User: The target is the R3H domain of the transcriptional repressor NF-X1 homolog from Caenorhabditis elegans.

Its sequence is: IDFVKSVEKILIDLVIQILSGEAYHDTFRAHLPAMSIEKRRFVHEYANFFNIASESVDSPPKRSIVLTAVR

The starting design, a 92-residue minibinder, is: MSYDELKAAALLRQGGRREALIGAAKDKYGEEKAEKLRKKMPGRISEEDKEIAAEARKVAKGKLSKKERRKAWKKLMRKAKKSTRRFLDELQ

Predicted structure:
Amino acid sequence: IDFVKSVEKILIDLVIQILSGEAYHDTFRAHLPAMSIEKRRFVHEYANFFNIASESVDSPPKRSIVLTAVR
Amino acid sequence: MSYDELKAAALLRQGGRREALIGAAKDKYGEEKAEKLRKKMPGRISEEDKEIAAEARKVAKGKLSKKERRKAWKKLMRKAKKSTRRFLDELQ
């Protein structure tokens, strides 16, 4: 499914940035587009797999997620 | 899409996690960095992830009741999370 694949790619890209050691920063963020509550619930759980923090932001119908990876 | 369907889709992708990370590293930082990452990755974790994905395919085939299927998904998600966390810990 394209949604799960998209989320996974973003999470993996954050992980790669953490692992690279080349970035100047200790914190990396990704902003996901607005999505339904069921999708947000999944993203929160899946981000946890990768030890990436997730936070729902804004109000419906624009409510989305910010992902934060910290070294 | 329901939460259960999203979980199932993620579990079916679990077997390709090693290759997905290597591919992302290659795309973002080039072949040298990707190969360095490949050498750090234990093959044993990759096999565990393939076993998790295979079990997820068995659950998806629908021999279980709704309740049993939901319980099986929950158990597999827990296993997949633990496997992913161990994998990342070993790469640091």
């Amino acid at each position: 499914i394209d949604f799960v694949k998209s989320v996974e790619k973003i999470l993996i890209d954050l992980v790669i940035q953490i692992l690279s050691g080349e970035a100047y920063h200790d914190t990396f963020r990704a902003h996901l587009p607005a999505m339904s509550i069921e999708k947000r619930r999944f993203v929160h759980e899946y981000a946890n797999f990768f030890n990436i923090a997730s936070e729902s932001v804004d109000s419906p119908p624009k409510r989305s997620i910010v992902l934060t990876a910290v070294r | 899409m329901s939460y259960d369907e999203l979980k199932a889709a993620a579990l079916l992708r679990q077997g390709g996690r090693r290759e997905a990370l290597i591919g992302a590293a290659k795309d973002k930082y080039g072949e040298e960095k990707a190969e360095k990452l490949r050498k750090k990755m234990p093959g044993r974790i990759s096999e565990e992830d393939k076993e998790i994905a295979a079990e997820a395919r068995k659950v998806a085939k629908g021999k279980l009741s709704k309740k049993e299927r939901r319980k099986a998904w929950k158990k597999l998600m827990r296993k997949a999370k633990k496997s992913t966390r161990r994998f990342l810990d070993e790469l640091q």

What is the site like?

Model: It is mostly helical, with nonpolar target residues such as V4, I16, F42, F49 and F50 alongside polar ones such as E8, E22, E45 and N48. The binder meets it mainly through helices 1, 2 and 5. All the structures and binding outcomes here come from computation, and none from measurement.

User: Taking the starting design as the baseline, what does A9W/K33R do?

Model: This variant is predicted to weaken binding greatly, and is dropped. In binder helix 1, W9 keeps alanine's contact with target V4 and adds I1, but neighboring L6 and R13 lose some packing. In helix 3, R33 loses lysine's salt bridge to target E22 and hydrogen bond to the S20 backbone. Either tryptophan's bulk or those lost bonds could be responsible.

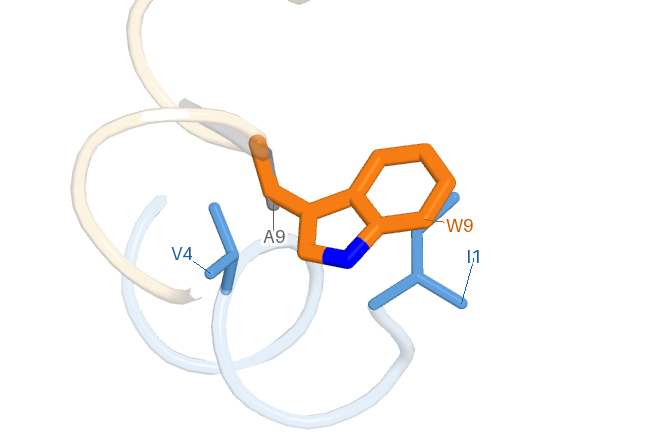
A9W beside target I1 and V4, with the old side chain gray, the new one orange and target residues blue. Dashes in these pictures mark polar contacts in a single prediction; the text follows the consensus of the predictions, so the two can differ.

User: What about L88Y?

Model: A large weakening of binding is predicted, so leucine stays. From helix 5, L88 rests against target F50. Tyrosine also reaches V15, but hydrogen bonds from binder Y3 to target E38 and binder R17 to target Y46 disappear. The larger ring may shift the binder's seating.

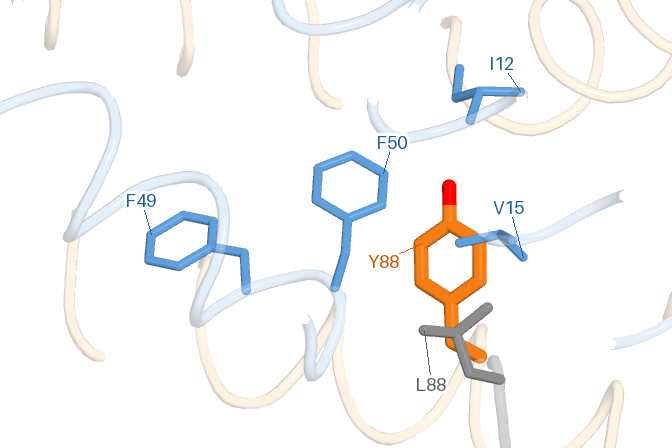
L88Y with target I12, V15, F49 and F50.

User: How does Y3K fare?

Model: It is predicted to weaken binding sharply and is discarded. Y3, in helix 1, lies against target R41 and F42 and hydrogen-bonds to E45 and, through its backbone, E38. The lysine variant cannot be placed reliably. Losing the ring and putting a positive charge near R41 are plausible causes.

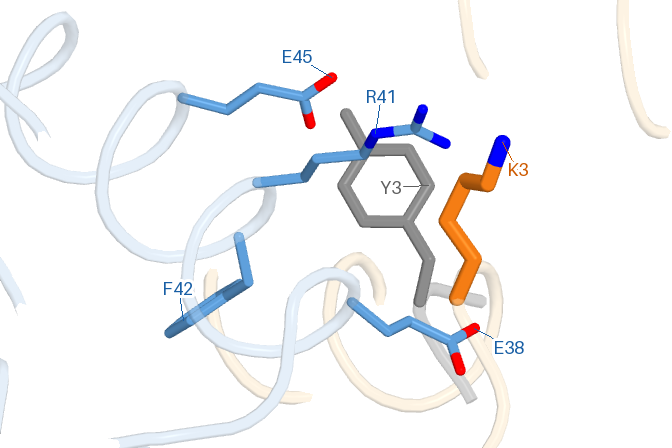
Y3K with target E38, R41, F42 and E45.

User: And R85Q?

Model: This mutation is predicted to strengthen binding, and it joins the baseline. In helix 5, arginine hydrogen-bonds to the side chain and backbone of target N48 and touches N51. Glutamine keeps the backbone bond and makes one to N51, although binder K33 loses its bond to target S20. A shorter, neutral amide may fit these asparagines better.

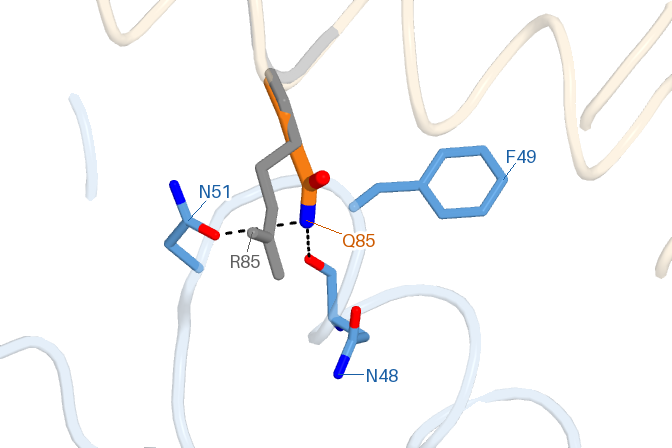
R85Q with target N48, F49 and N51.

User: What happens with P42G/K81A?

Model: Predicted binding is about the same, so the baseline stands. Binder loop position 42 has no stable target contact with either residue. In helix 5, K81 now hydrogen-bonds to target N48 and leans on F49; alanine keeps only the F49 contact. That bond seems dispensable, unless other changes offset its loss.

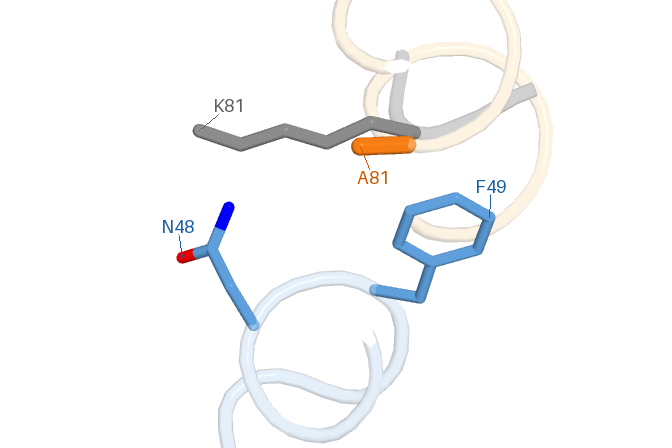
K81A with target N48 and F49.

User: And K50R/K81A?

Model: The pair is predicted to weaken binding, though with some doubt, and is not kept. Position 50, in binder helix 4, engages the target neither before nor after. A81 again loses the bond to target N48, and binder Q85 also loses its bond to N51. That double loss might matter, but neither mutation is isolated.

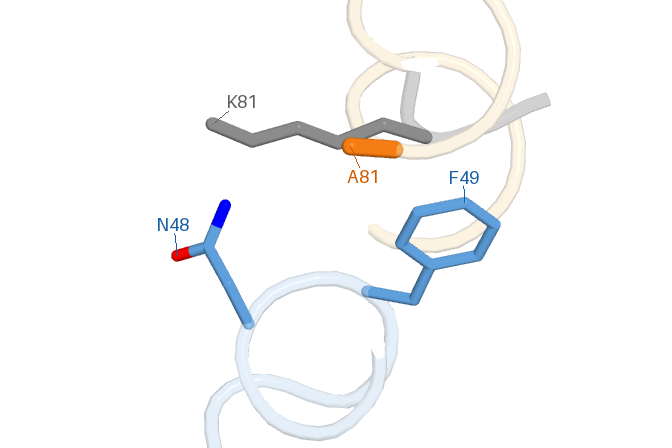
K81A next to target N48 and F49.

User: What comes of R17M/K33R?

Model: Binding is predicted to weaken severely, and the baseline is unchanged. R17, in helix 2, hydrogen-bonds to target Y46 and lies against F50, while binder K33 pairs with target E22. The variant has no dependable modelled placement, so its contacts are unknown. K33R appears in an earlier unfavorable pair too, so methionine cannot be singled out.

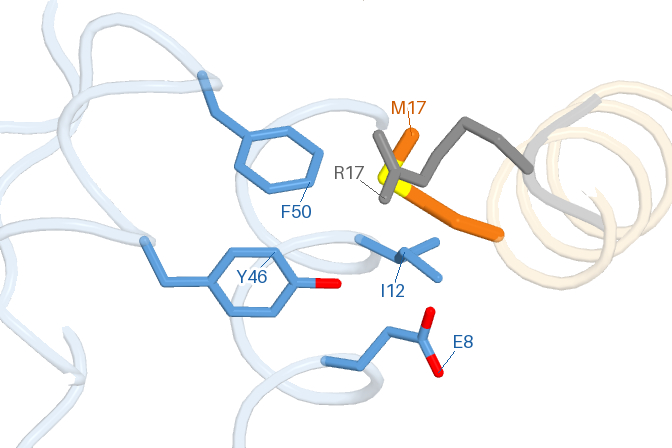
R17M with target E8, I12, Y46 and F50.

User: How about Y3S/A25W?

Model: It is predicted to weaken binding by a wide margin and is set aside. Serine only grazes target E38 and R41, giving up tyrosine's hydrogen bonds and F42 contact. W25, in helix 2, adds target L19 to alanine's I16 contact, while binder L6 and A9 lose target V4. A cavity at position 3 or crowding at 25 could be the cause.

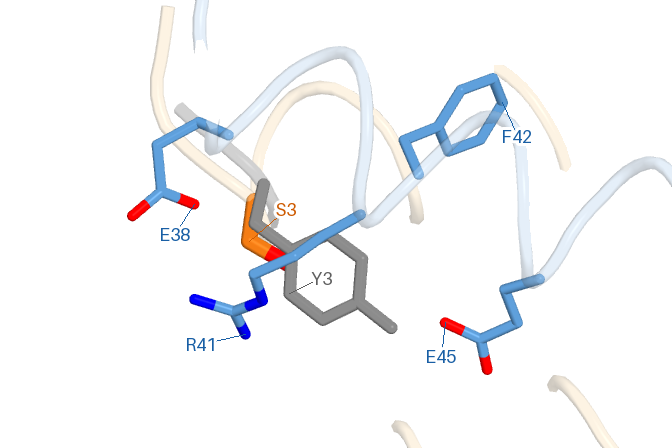
Y3S with target E38, R41, F42 and E45.

User: What does S2T/K7Q do?

Model: Together these are predicted to strengthen binding, and both are carried forward. Binder loop position 2 just brushes target E38 either way. In helix 1, K7 hardly meets target F42 and E45, whereas Q7 hydrogen-bonds to E45. Binder R17 also gains a salt bridge to target E8. These bonds may explain the gain, though the mutations' shares are unknown.

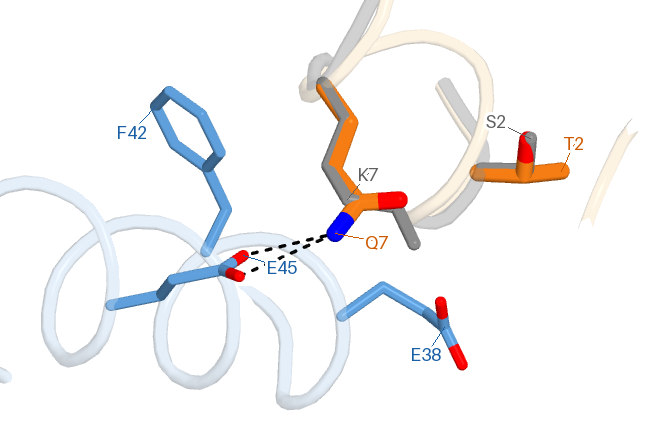
K7Q and S2T with target E38, F42 and E45.

User: What about Y3L/K81A?

Model: Little change in binding is predicted, and neither is adopted. Leucine loses tyrosine's bond to target E45 but preserves the backbone bond to E38 and the packing against R41 and F42. A81 again holds target F49 without bonding to N48. Compared with lysine and serine, leucine suggests that nonpolar bulk matters more at position 3 than tyrosine's hydroxyl.

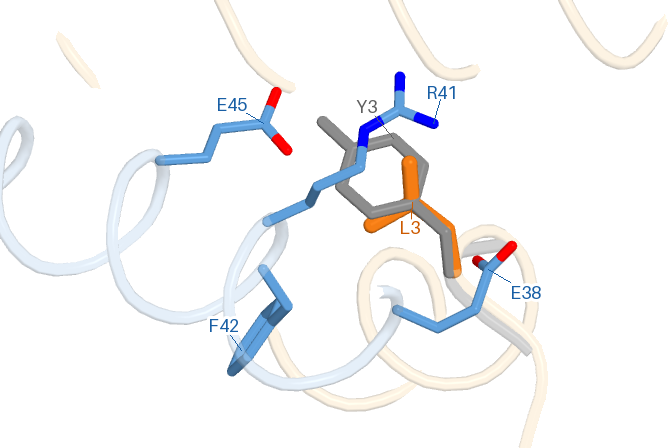
Y3L with target E38, R41, F42 and E45.

User: And R17K/L88V?

Model: This variant is predicted to leave binding roughly level, so the baseline holds. K17 loses arginine's bonds to target E8 and Y46 and only skims I12, Y46 and F50. V88 retains leucine's contact with target F50. Binder Q14 picks up a hydrogen bond to Y46, which may compensate.

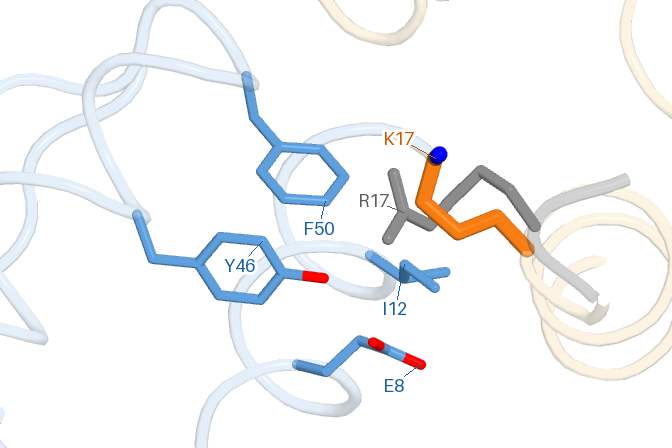
R17K with target E8, I12, Y46 and F50.

User: How does I45M/S46G fare?

Model: Binding is predicted to strengthen, making this the new baseline. Both positions lie in binder helix 4, with no lasting target contact before or after, so the contacts do not explain the result. An effect on the binder's own shape is possible.

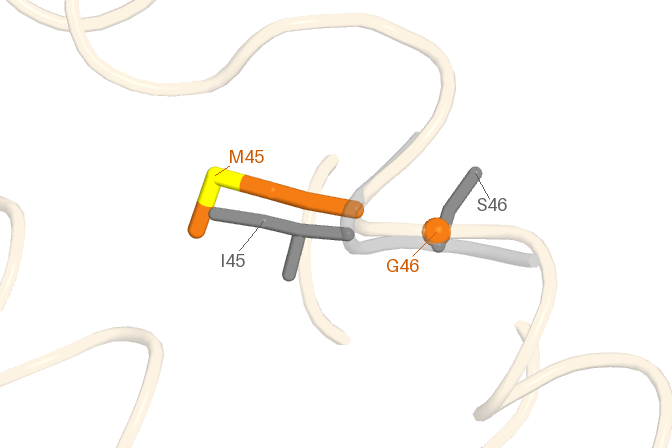
I45M and S46G, with no target residue near enough to draw.

User: What is the effect of R13Q?

Model: On its own it is predicted to weaken binding greatly, so arginine remains. From helix 1, R13 lies along target K5 and E8 and forms a salt bridge with E8. Glutamine keeps only K5, and binder A25, K28 and M77 lose contacts elsewhere. Arginine's charge and reach toward E8 appear important.

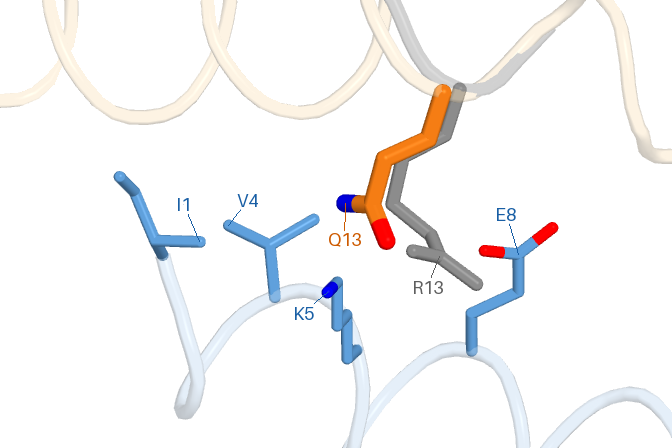
R13Q with target I1, V4, K5 and E8.

User: What about R18F/T84N?

Model: A steep weakening of binding is predicted, and the pair is dropped. R18, in helix 2, has no persistent target contact, while T84, in helix 5, sits against target F49 and F50. The variant's position on the target is uncertain. Asparagine may suit those rings less than methyl-bearing threonine does, or F18 may disturb the binder's fold.

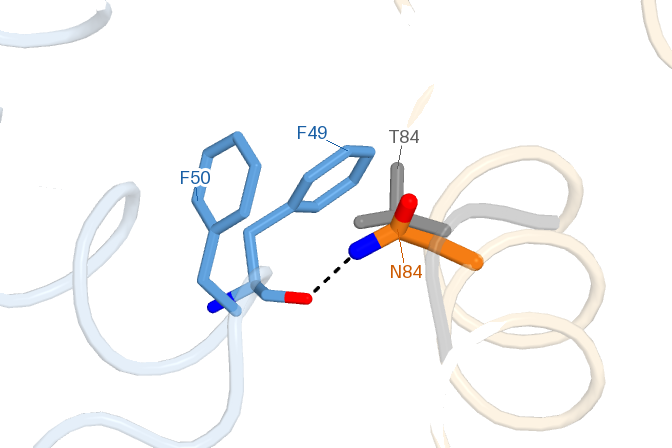
T84N with target F49 and F50.

User: And M1Q/G16E?

Model: Predicted binding hardly moves, and the baseline is retained. Both are binder loop positions. M1 rests against target I1, whereas glutamine makes only glancing contact with I1, F3, E38 and K39. Position 16 has no regular target partner either way. Binder R17 loses its salt bridge to target E8, again suggesting that this one is expendable.

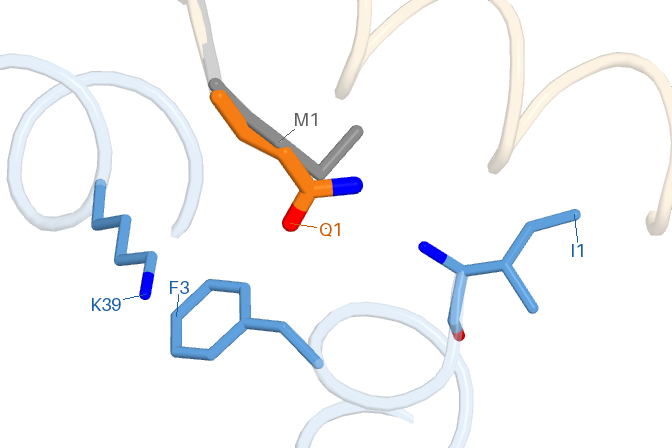
M1Q with target I1, F3 and K39.

User: What happens with A25V/K74D?

Model: These are predicted to leave binding much as it is, and are not taken up. Valine, like alanine, touches target I16, and position 74 in helix 5 stays out of regular contact. Binder A24 and K28 gain contacts with I16, while K28 loses target Q17 and K33 its salt bridge to E22. The changes may cancel.

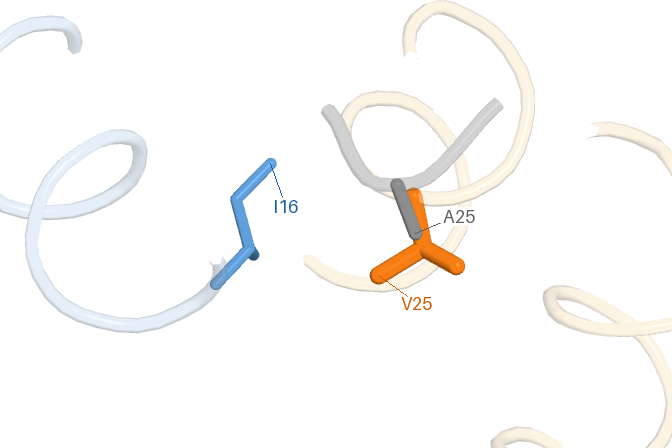
A25V with target I16.

User: What does L6D do?

Model: It is predicted to weaken binding drastically, so leucine is kept. L6, in helix 1, nestles among target F3, V4, K39 and F42. With aspartate, no trustworthy bound arrangement emerges. Burying a charge in this largely nonpolar patch is probably costly, even with K39 nearby.

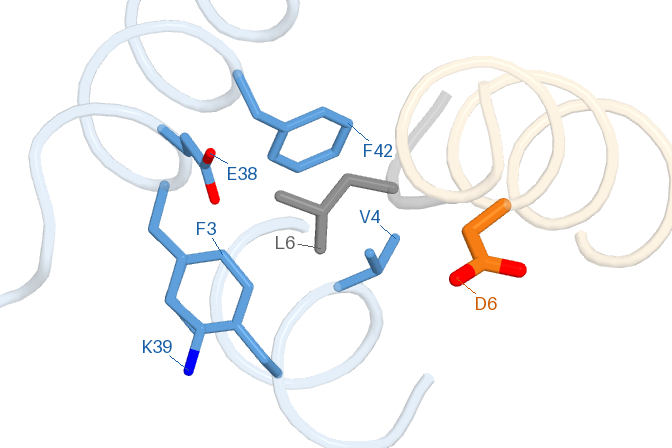
L6D with target F3, V4, E38, K39 and F42.

User: Which design is best overall?

Model: The baseline carrying S2T/K7Q/I45M/S46G/R85Q, which is predicted to bind far more strongly than the start and has a confidently modelled interface.

Its sequence is: MTYDELQAAALLRQGGRREALIGAAKDKYGEEKAEKLRKKMPGRMGEEDKEIAAEARKVAKGKLSKKERRKAWKKLMRKAKKSTQRFLDELQ

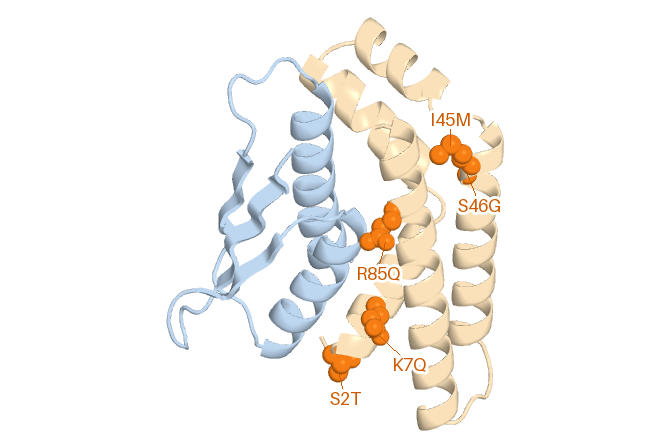
The whole final complex, with the target pale blue, the binder pale orange and side chains that differ from the start as orange spheres.

User: What does this target want from a binder?

Model: The predictions favor nonpolar side chains around target F42: leucine at binder position 6, and tyrosine or apparently leucine at 3. Against target F49 and F50, they favor modest bulk, with threonine at binder position 84 and leucine at 88, where valine also seems tolerated. Alanine or valine at 25 suits target I16.

Among polar contacts, they favor arginine at binder position 13 for target E8, and glutamine at 85 for N48 and N51. Evidence from paired mutations also supports glutamine at 7 for target E45 and keeping lysine at 33 near E22. Binder positions 1 and 81 look more forgiving, and 17 may accept lysine. I45M/S46G is favored without any evident contact.

The predictions argue most directly against aspartate at 6, lysine at 3, glutamine at 13 and tyrosine at 88. Tryptophan at 9 or 25, serine at 3, methionine at 17, phenylalanine at 18, arginine at 33 and asparagine at 84 are suspect, but appear only in pairs. A bigger ring that reaches more target residues need not improve predicted binding, perhaps because it displaces contacts already in place.